The target is a heavy-metal-associated domain-containing protein from a Planctomycetaceae bacterium.

Target sequence: MRFGALTVGLCLLAAQAIAGEVQVSDVHLCCGKCLTGATKALTGIEGVSAPRANKQTSKVTFTATNMEAAKAGVAALAKAGFYGSAKLGDEAVPAPPSGIEAGAKGDGASISGVHLCCGGCINAAEGAITSVDGVTGVTSDGKAGTMTVTGKGISLEALLSALHESGFHGSVK

Starting binder: GFENLSEEQREFVKDYLEDADVAKYLTEEQLREYGEDFIEEIEDEGVELDEEFKEKIRENAKNPRFWRILKRLFQ

This is the structural model for those sequences.
């Protein structure tokens, strides 16, 4: 029993030392401003280079020197409102923590930092939010990147999960 | 081409081009796509562009410098 922790630690260390291409799949990229916004989010990050966003494939890619740089790139995309399933080579890059307390519910929510650059972004993000149980209304401010959600008994984690399934990220309160 | 924009239209174009300095990271195909999307989005905002001017945008869209220069015009 005391020896199992050593084995797990060795596996984790070996997995974190991979340089290569990070592929972030199923990102919402509907317009030219999405392409430039996702690309910009990946500039100026130590260990991150060669950013590329592809509208046709819904992928954002970049080169990372190690798993720490890969995590930093994914976190920067999320901060800019973009989300997707990320891999460095064949290894999953973990998503940043949601900041949402487990089981948190409310009769409304505020979501910020969503990439709402055009009508297509707004329509897709609102469609994702309205699919969540308990939501009766949503309004968006595209320039501010914010959404205001109204309803009853709404799971905050479900709101974020719905956004993630549509390729968006946001800070849910 | 852009001399008759309303204040609202001018702000729309300025916001659209906010991150255009990253054009140097895009491929020629992505820049062509960006150019087509730009034309579509500004026409949806009510900007009137004749076909000659749209073709000029399409021809120059592949050059990242074009987007940098265009962004400066709206600063």
């Amino acid at each position: 029993m005391r020896f199992g922790a050593l084995t797990v630690g060795l596996c984790l260390l070996a997995a974190q030392a991979i340089a290569g291409e990070v592929q972030v799949s199923d990102v919402h990229l509907c317009c030219g401003k999405c392409l430039t916004g996702a690309t910009k989010a990946l500039t100026g990050i130590e260990g991150v280079s060669a950013p590329r966003a592809n509208k046709q494939t819904s992928k954002v890619t970049f080169t990372a020197t190690n798993m720490e740089a890969a995590k930093a790139g994914v976190a920067a995309l999320a901060k800019a409102g973009f989300y997707g399933s990320a891999k460095l080579g064949d290894e999953a890059v973990p998503a940043p923590p949601s900041g949402i307390e487990a089981g948190a519910k409310g009769d409304g929510a505020s979501i910020s930092g969503v990439h709402l650059c055009c009508g297509g972004c707004i329509n897709a993000a609102e469609g994702a939010i309205t699919s969540v149980d308990g939501v009766t209304g949503v309004t968006s401010d595209g320039k501010a990147g914010t959404m205001t959600v109204t309803g009853k008994g709404i799971s905050l984690e479900a709101l974020l999960s719905a956004l993630h399934e549509s390729g968006f990220h946001g800070s849910v309160k | 081409g852009f001399e008759n924009l309303s204040e609202e239209q001018r702000e729309f174009v300025k916001d659209y081009l906010e991150d255009a300095d990253v054009a140097k990271y895009l491929t020629e195909e992505q820049l062509r796509e960006y150019g087509e999307d730009f034309i579509e989005e500004i026409e949806d905002e009510g900007v009137e562009l004749d076909e000659e001017f749209k073709e000029k945008i399409r021809e120059n869209a592949k050059n990242p410098r074009f987007w940098r220069i265009l962004k400066r015009l709206f600063q």

All structures and binding effects described here were computed by a prediction model, not measured in a laboratory.

Editing A to L at position 23 and E to D at position 41 left a stronger predicted binder, which became the current lead. In the binder's first helix, L23 packed against target T36, where alanine had made no steady contact. In its second, D41 grazed target C31 and G32 instead of C118. The extra nonpolar contact may have outweighed losses that included binder E18's salt bridge to target K33, but neither edit was tested alone.

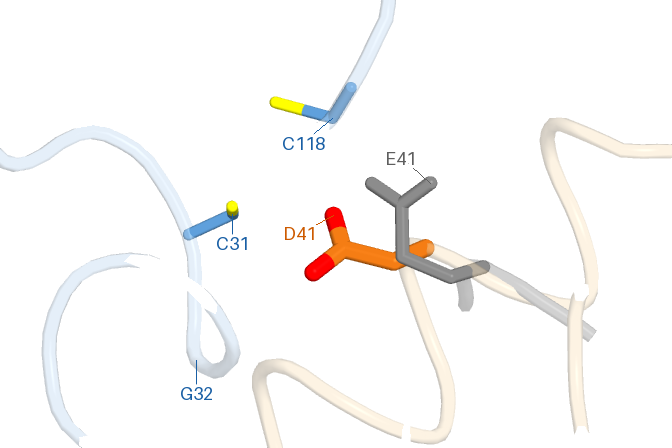
E to D at position 41 near target C31, G32 and C118, with the old side chain gray, the new one orange and target residues blue. In every panel, a dashed line is a polar contact in that particular model; a bond that most other predictions lack is treated as absent in the text.

Against the current lead, the variant with E to Q at position 33 tied on predicted affinity and was set aside. The second-helix glutamate had rested against target K55, whereas glutamine only brushed target Q56. The charge seemed dispensable here.

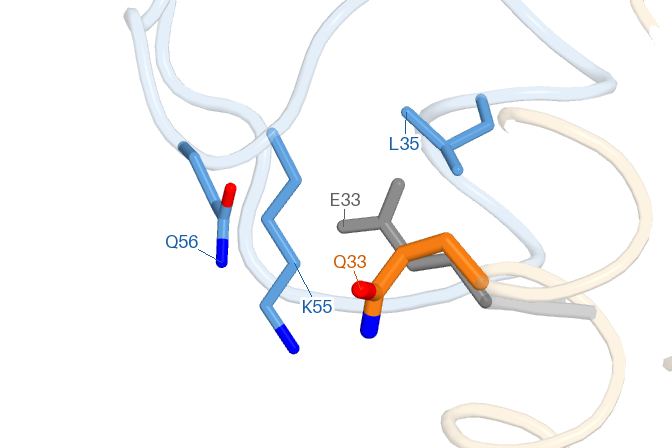
E to Q at position 33, with target L35, K55 and Q56.

Y to F at position 34 was expected to leave the complex about as stable, so the lead stood. Both rings lay against target G32 and T36, suggesting that the hydroxyl added little.

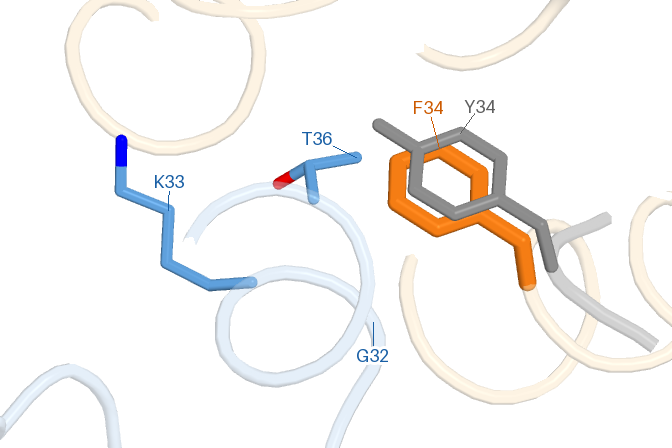
Y to F at position 34, with target G32, K33 and T36.

My read on E to Y at position 33 was probably no real difference in predicted affinity, and it was not kept. Tyrosine packed against target Q56 instead of K55, apparently an even trade.

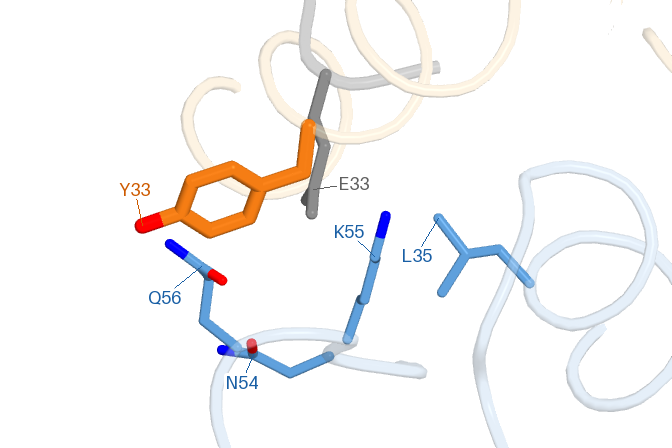
E to Y at position 33, with target N54, K55 and Q56.

Together, V to A at position 22, L to F at position 26 and Y to F at position 34 gave a stronger predicted binder and a new lead. Binder A22 and F34 kept their predecessors' contacts. In the loop between the binder's first two helices, leucine had hardly reached target T39, but F26 settled against target L35, T36 and T39. The larger ring plausibly covered that surface better, though its contribution was not isolated.

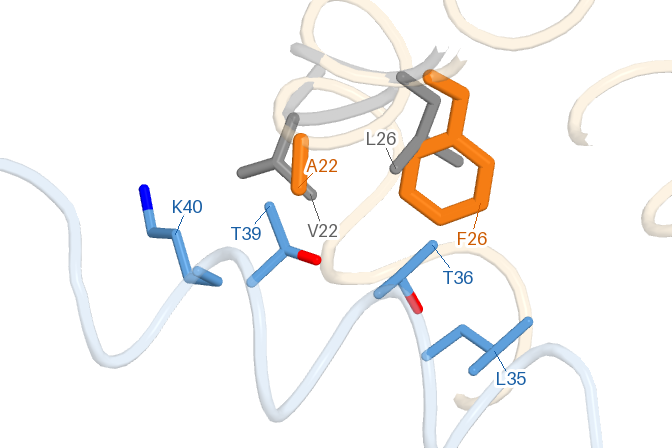
V to A at position 22 and L to F at position 26, with target L35, T36, T39 and K40.

Against the current lead, D to N at position 37 lost on predicted affinity and was dropped. This second-helix residue's salt bridge to target K55 became a neutral hydrogen bond, and binder E33 also lost its bridge to that lysine. Since the amide is nearly the same size, charge was the likely difference.

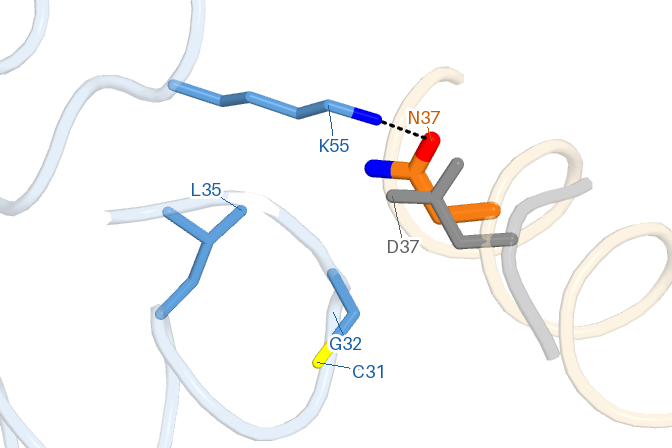
D to N at position 37, with target G32, L35 and K55.

The combination of Y to W at position 16, Q to F at position 30 and E to Q at position 33 was expected to weaken the complex greatly and was discarded. Binder Y16 had packed against target G32 and K33 and hydrogen-bonded to the G32 backbone. Binder Q30 had hydrogen-bonded to target R52 and A53, and binder E33 had paired with target K55. The variant could not be placed reliably, so its contacts were unknown.

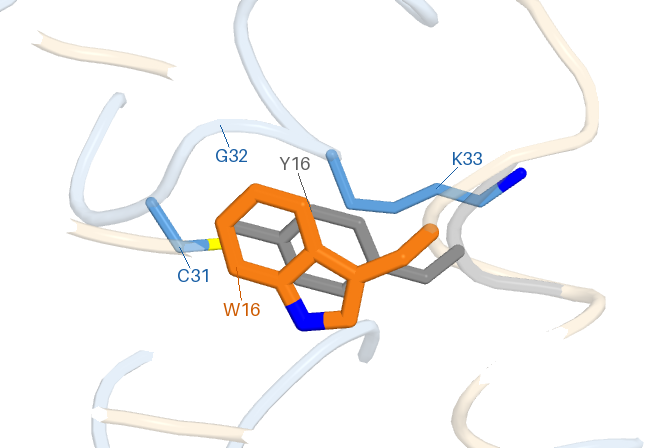
Y to W at position 16, laid onto the earlier design's pose, with target C31, G32 and K33.

I read A to V at position 22 as a probable gain in predicted affinity, and this reversal became the current lead. Both residues touched target T36, T39 and K40, but branched valine presumably filled the space more snugly. In hindsight, the earlier triple edit had probably succeeded despite its alanine.

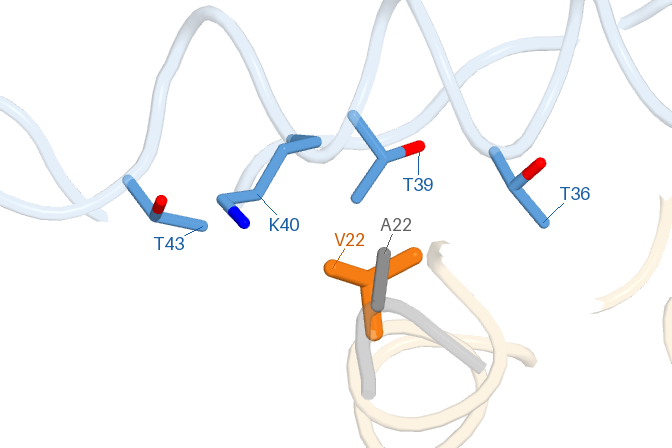
A to V at position 22, with target T36, T39 and K40.

D to Y at position 41 left a weaker predicted binder and was not adopted. In the lead, the aspartate had come to hydrogen-bond with the backbone of target G32, while tyrosine merely skimmed target C117. A short hydrogen-bond acceptor seemed to suit this spot better than a bulky ring.

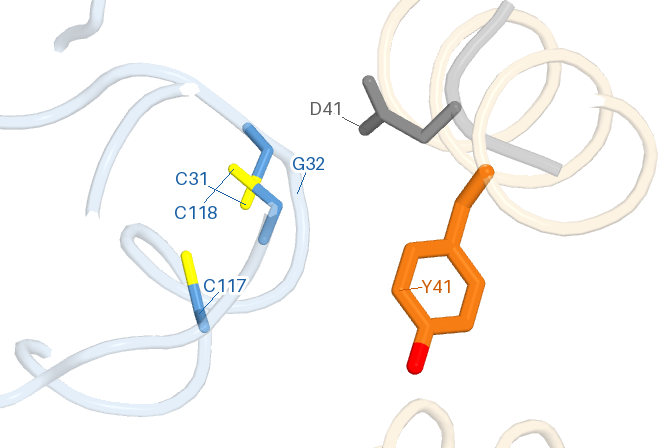
D to Y at position 41, with target C31, G32 and C117.

Compared with the current lead, E to F at position 18 lost on predicted affinity and was dropped. The first-helix glutamate had regained its salt bridge to target K33, and phenylalanine found no lasting contact to replace it. Hydrophobic bulk apparently offered nothing without a surface to cover.

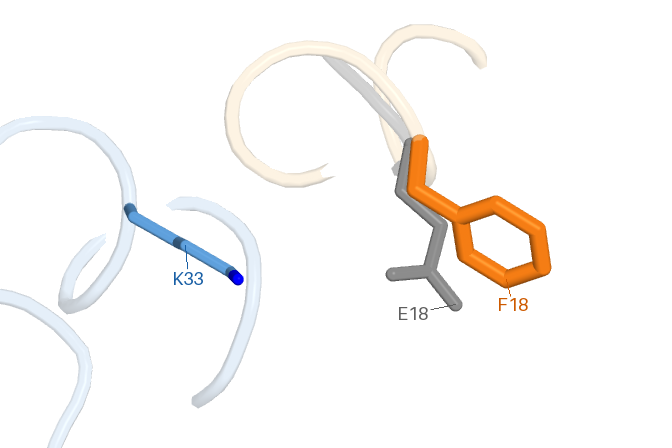
E to F at position 18, with target K33.

Making E to R at position 18, Y to G at position 25 and F to I at position 34 was expected to weaken the complex sharply, so the lead stayed. Binder R18 lost the bridge to target K33, whose charge it now shared. Glycine removed the ring that had lain across target T39, T43 and P51. Binder I34 touched target G32 and L35 rather than G32 and T36. Any of these could have contributed.

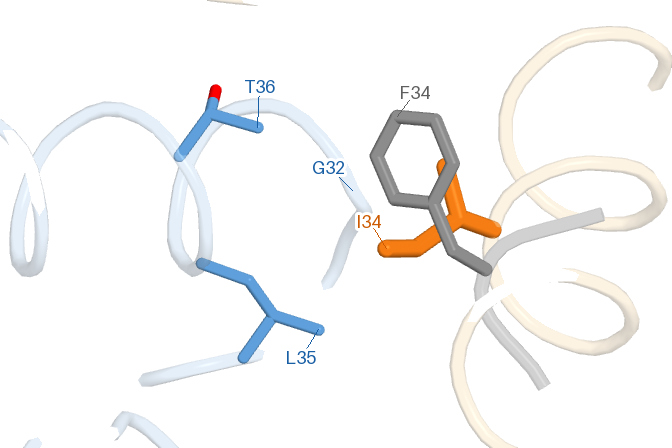
F to I at position 34, with target G32, L35 and T36.

My read on Y to R at position 16, Y to Q at position 25 and T to D at position 27 was probably a large loss in predicted affinity, and none was kept. No dependable bound arrangement emerged. Binder T27, in the loop, had only grazed target R52, so I suspected the removal of the well-packed tyrosines.

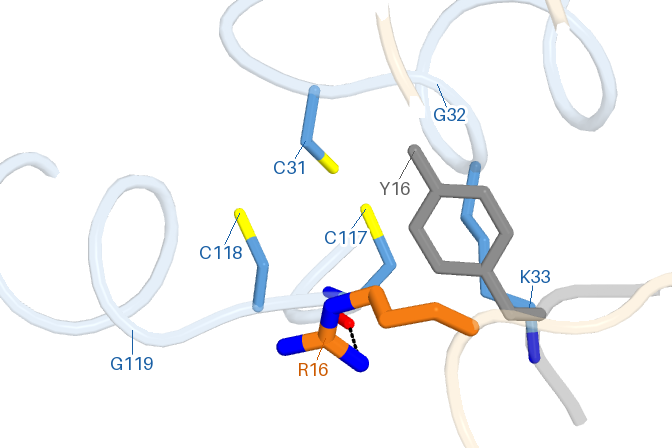
Y to R at position 16, with target residues including C31, G32 and K33.

Y to F at position 16 left a far weaker predicted binder and was rejected. The first-helix ring still met target G32, but the hydrogen bond to its backbone and the packing against target K33 were gone. This edit removed only a hydroxyl, which therefore seemed to anchor the ring. Compare binder position 34, where the same edit had made little difference.

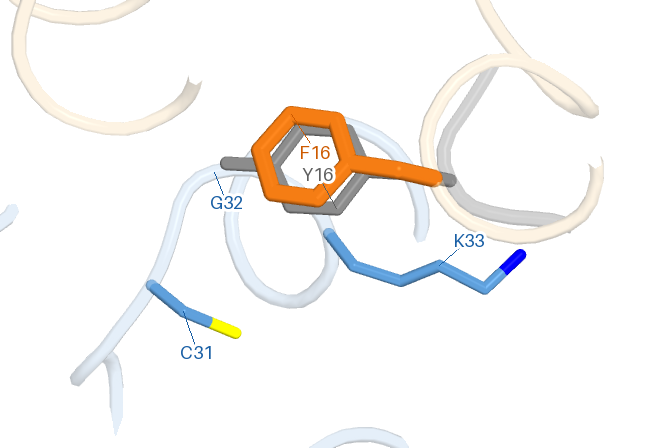
Y to F at position 16, with target C31, G32 and K33.

Against the current lead, the variant with D to P at position 15, D to S at position 19 and V to F at position 22 lost heavily on predicted affinity and was discarded. Binder D15 had made a backbone hydrogen bond to target K33, binder D19 had bridged to that lysine, and both D19 and V22 had packed against target T36 and K40. The new pose was too uncertain to interpret. Proline may have distorted the first helix, serine removed a charge, and phenylalanine may have crowded valine's site.

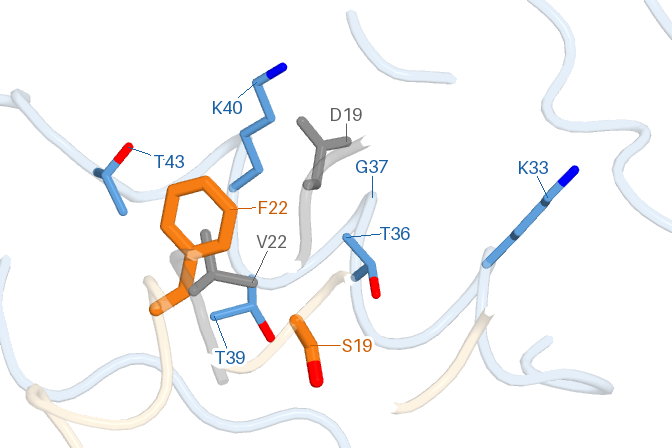
V to F at position 22 and D to S at position 19, with target K33, T36, T39 and K40.

E to H at position 33 was expected to strengthen the complex, and this variant became the current lead. Histidine packed against target Q56, which glutamate by now only brushed, and binder Y25 gained a backbone hydrogen bond to target R52. Tyrosine had also packed against Q56 in an earlier lead without benefit, so that contact alone did not explain the gain.

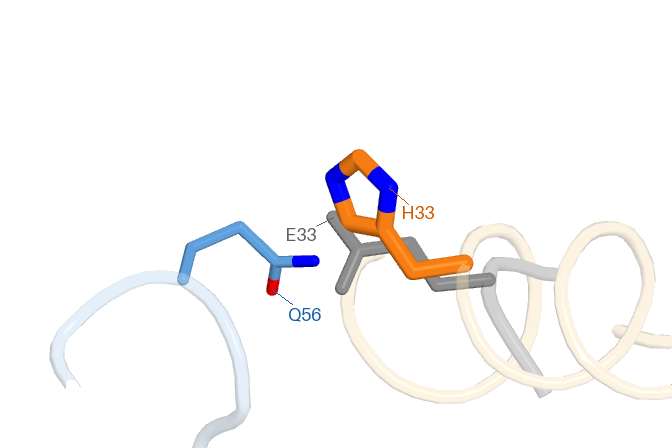
E to H at position 33, with target Q56.

I read Q to D at position 30 with E to Q at position 55 as no real change in predicted affinity, and neither was carried forward. Binder D30 hydrogen-bonded to target N54, where glutamine had made only glancing contact, but the E18 and Y25 bonds to target K33 and R52 lapsed, perhaps cancelling the benefit. Binder position 55, in the third helix, made no steady contact either way.

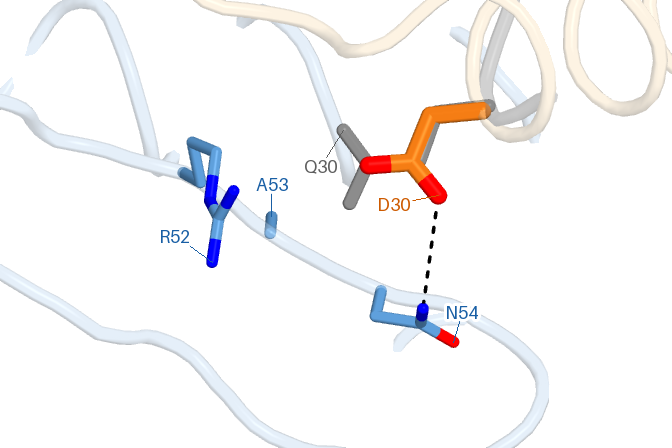
Q to D at position 30, with target R52, A53 and N54.

E to M at position 11, Y to W at position 16 and Y to W at position 25 left a much weaker predicted binder, so the lead held. Methionine gave up binder E11's salt bridge to target K143. Both tryptophans still packed, but binder W16 lacked the hydrogen bond to target G32, and binder W25 the backbone bond to target R52. The result fitted a need for tyrosine at position 16 without isolating it.

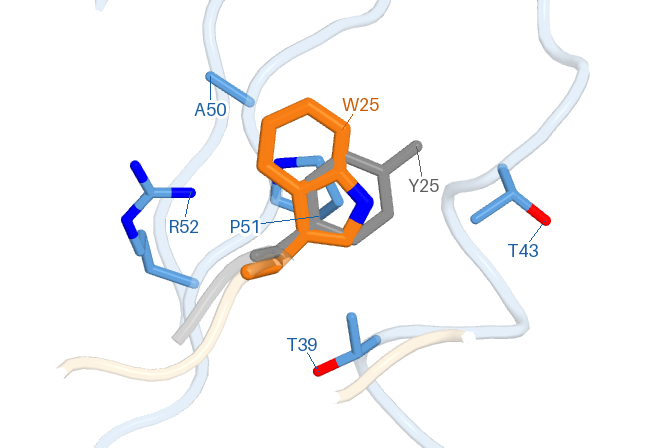
Y to W at position 25, with target T39, A50, P51 and R52.

The best design overall was the histidine variant, predicted to bind far better than the start. It carried A to L at position 23, L to F at position 26, E to H at position 33, Y to F at position 34 and E to D at position 41.

Final binder: GFENLSEEQREFVKDYLEDADVLKYFTEEQLRHFGEDFIEDIEDEGVELDEEFKEKIRENAKNPRFWRILKRLFQ

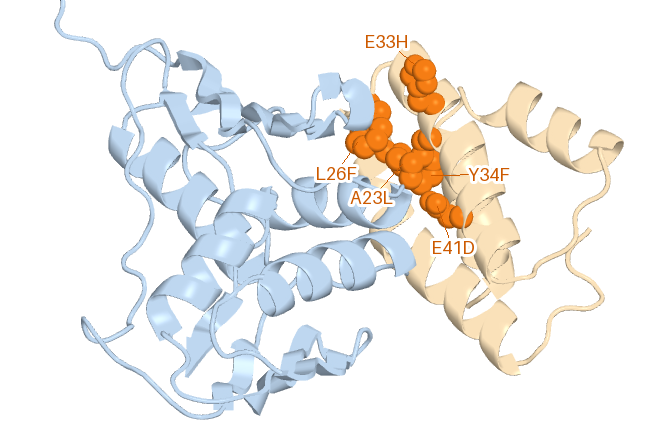
The final complex, with the target pale blue, the binder pale orange and side chains that differ from the start as orange spheres.

The predictions favored a binder that covered the target helix from G32 to K40 with well-fitted nonpolar side chains: valine at binder position 22, leucine at 23, and aromatic rings at 26 and 34, with binder Y25 reaching target P51. Tyrosine at binder position 16 was the clearest requirement, apparently for its hydrogen bond to the target G32 backbone.

Around that core, they favored acidic residues at binder positions 18 and 37, facing target K33 and K55, and a short aspartate at 41 beside target G32. Binder E11, D15 and D19 also made contacts but were never edited alone. Binder position 33 was tolerant, with histidine preferred. The predictions argued against replacing Y16, neutralizing D37, shrinking V22, or putting bulky rings at binder positions 18 and 41, and, less certainly, against removing the ring at 25.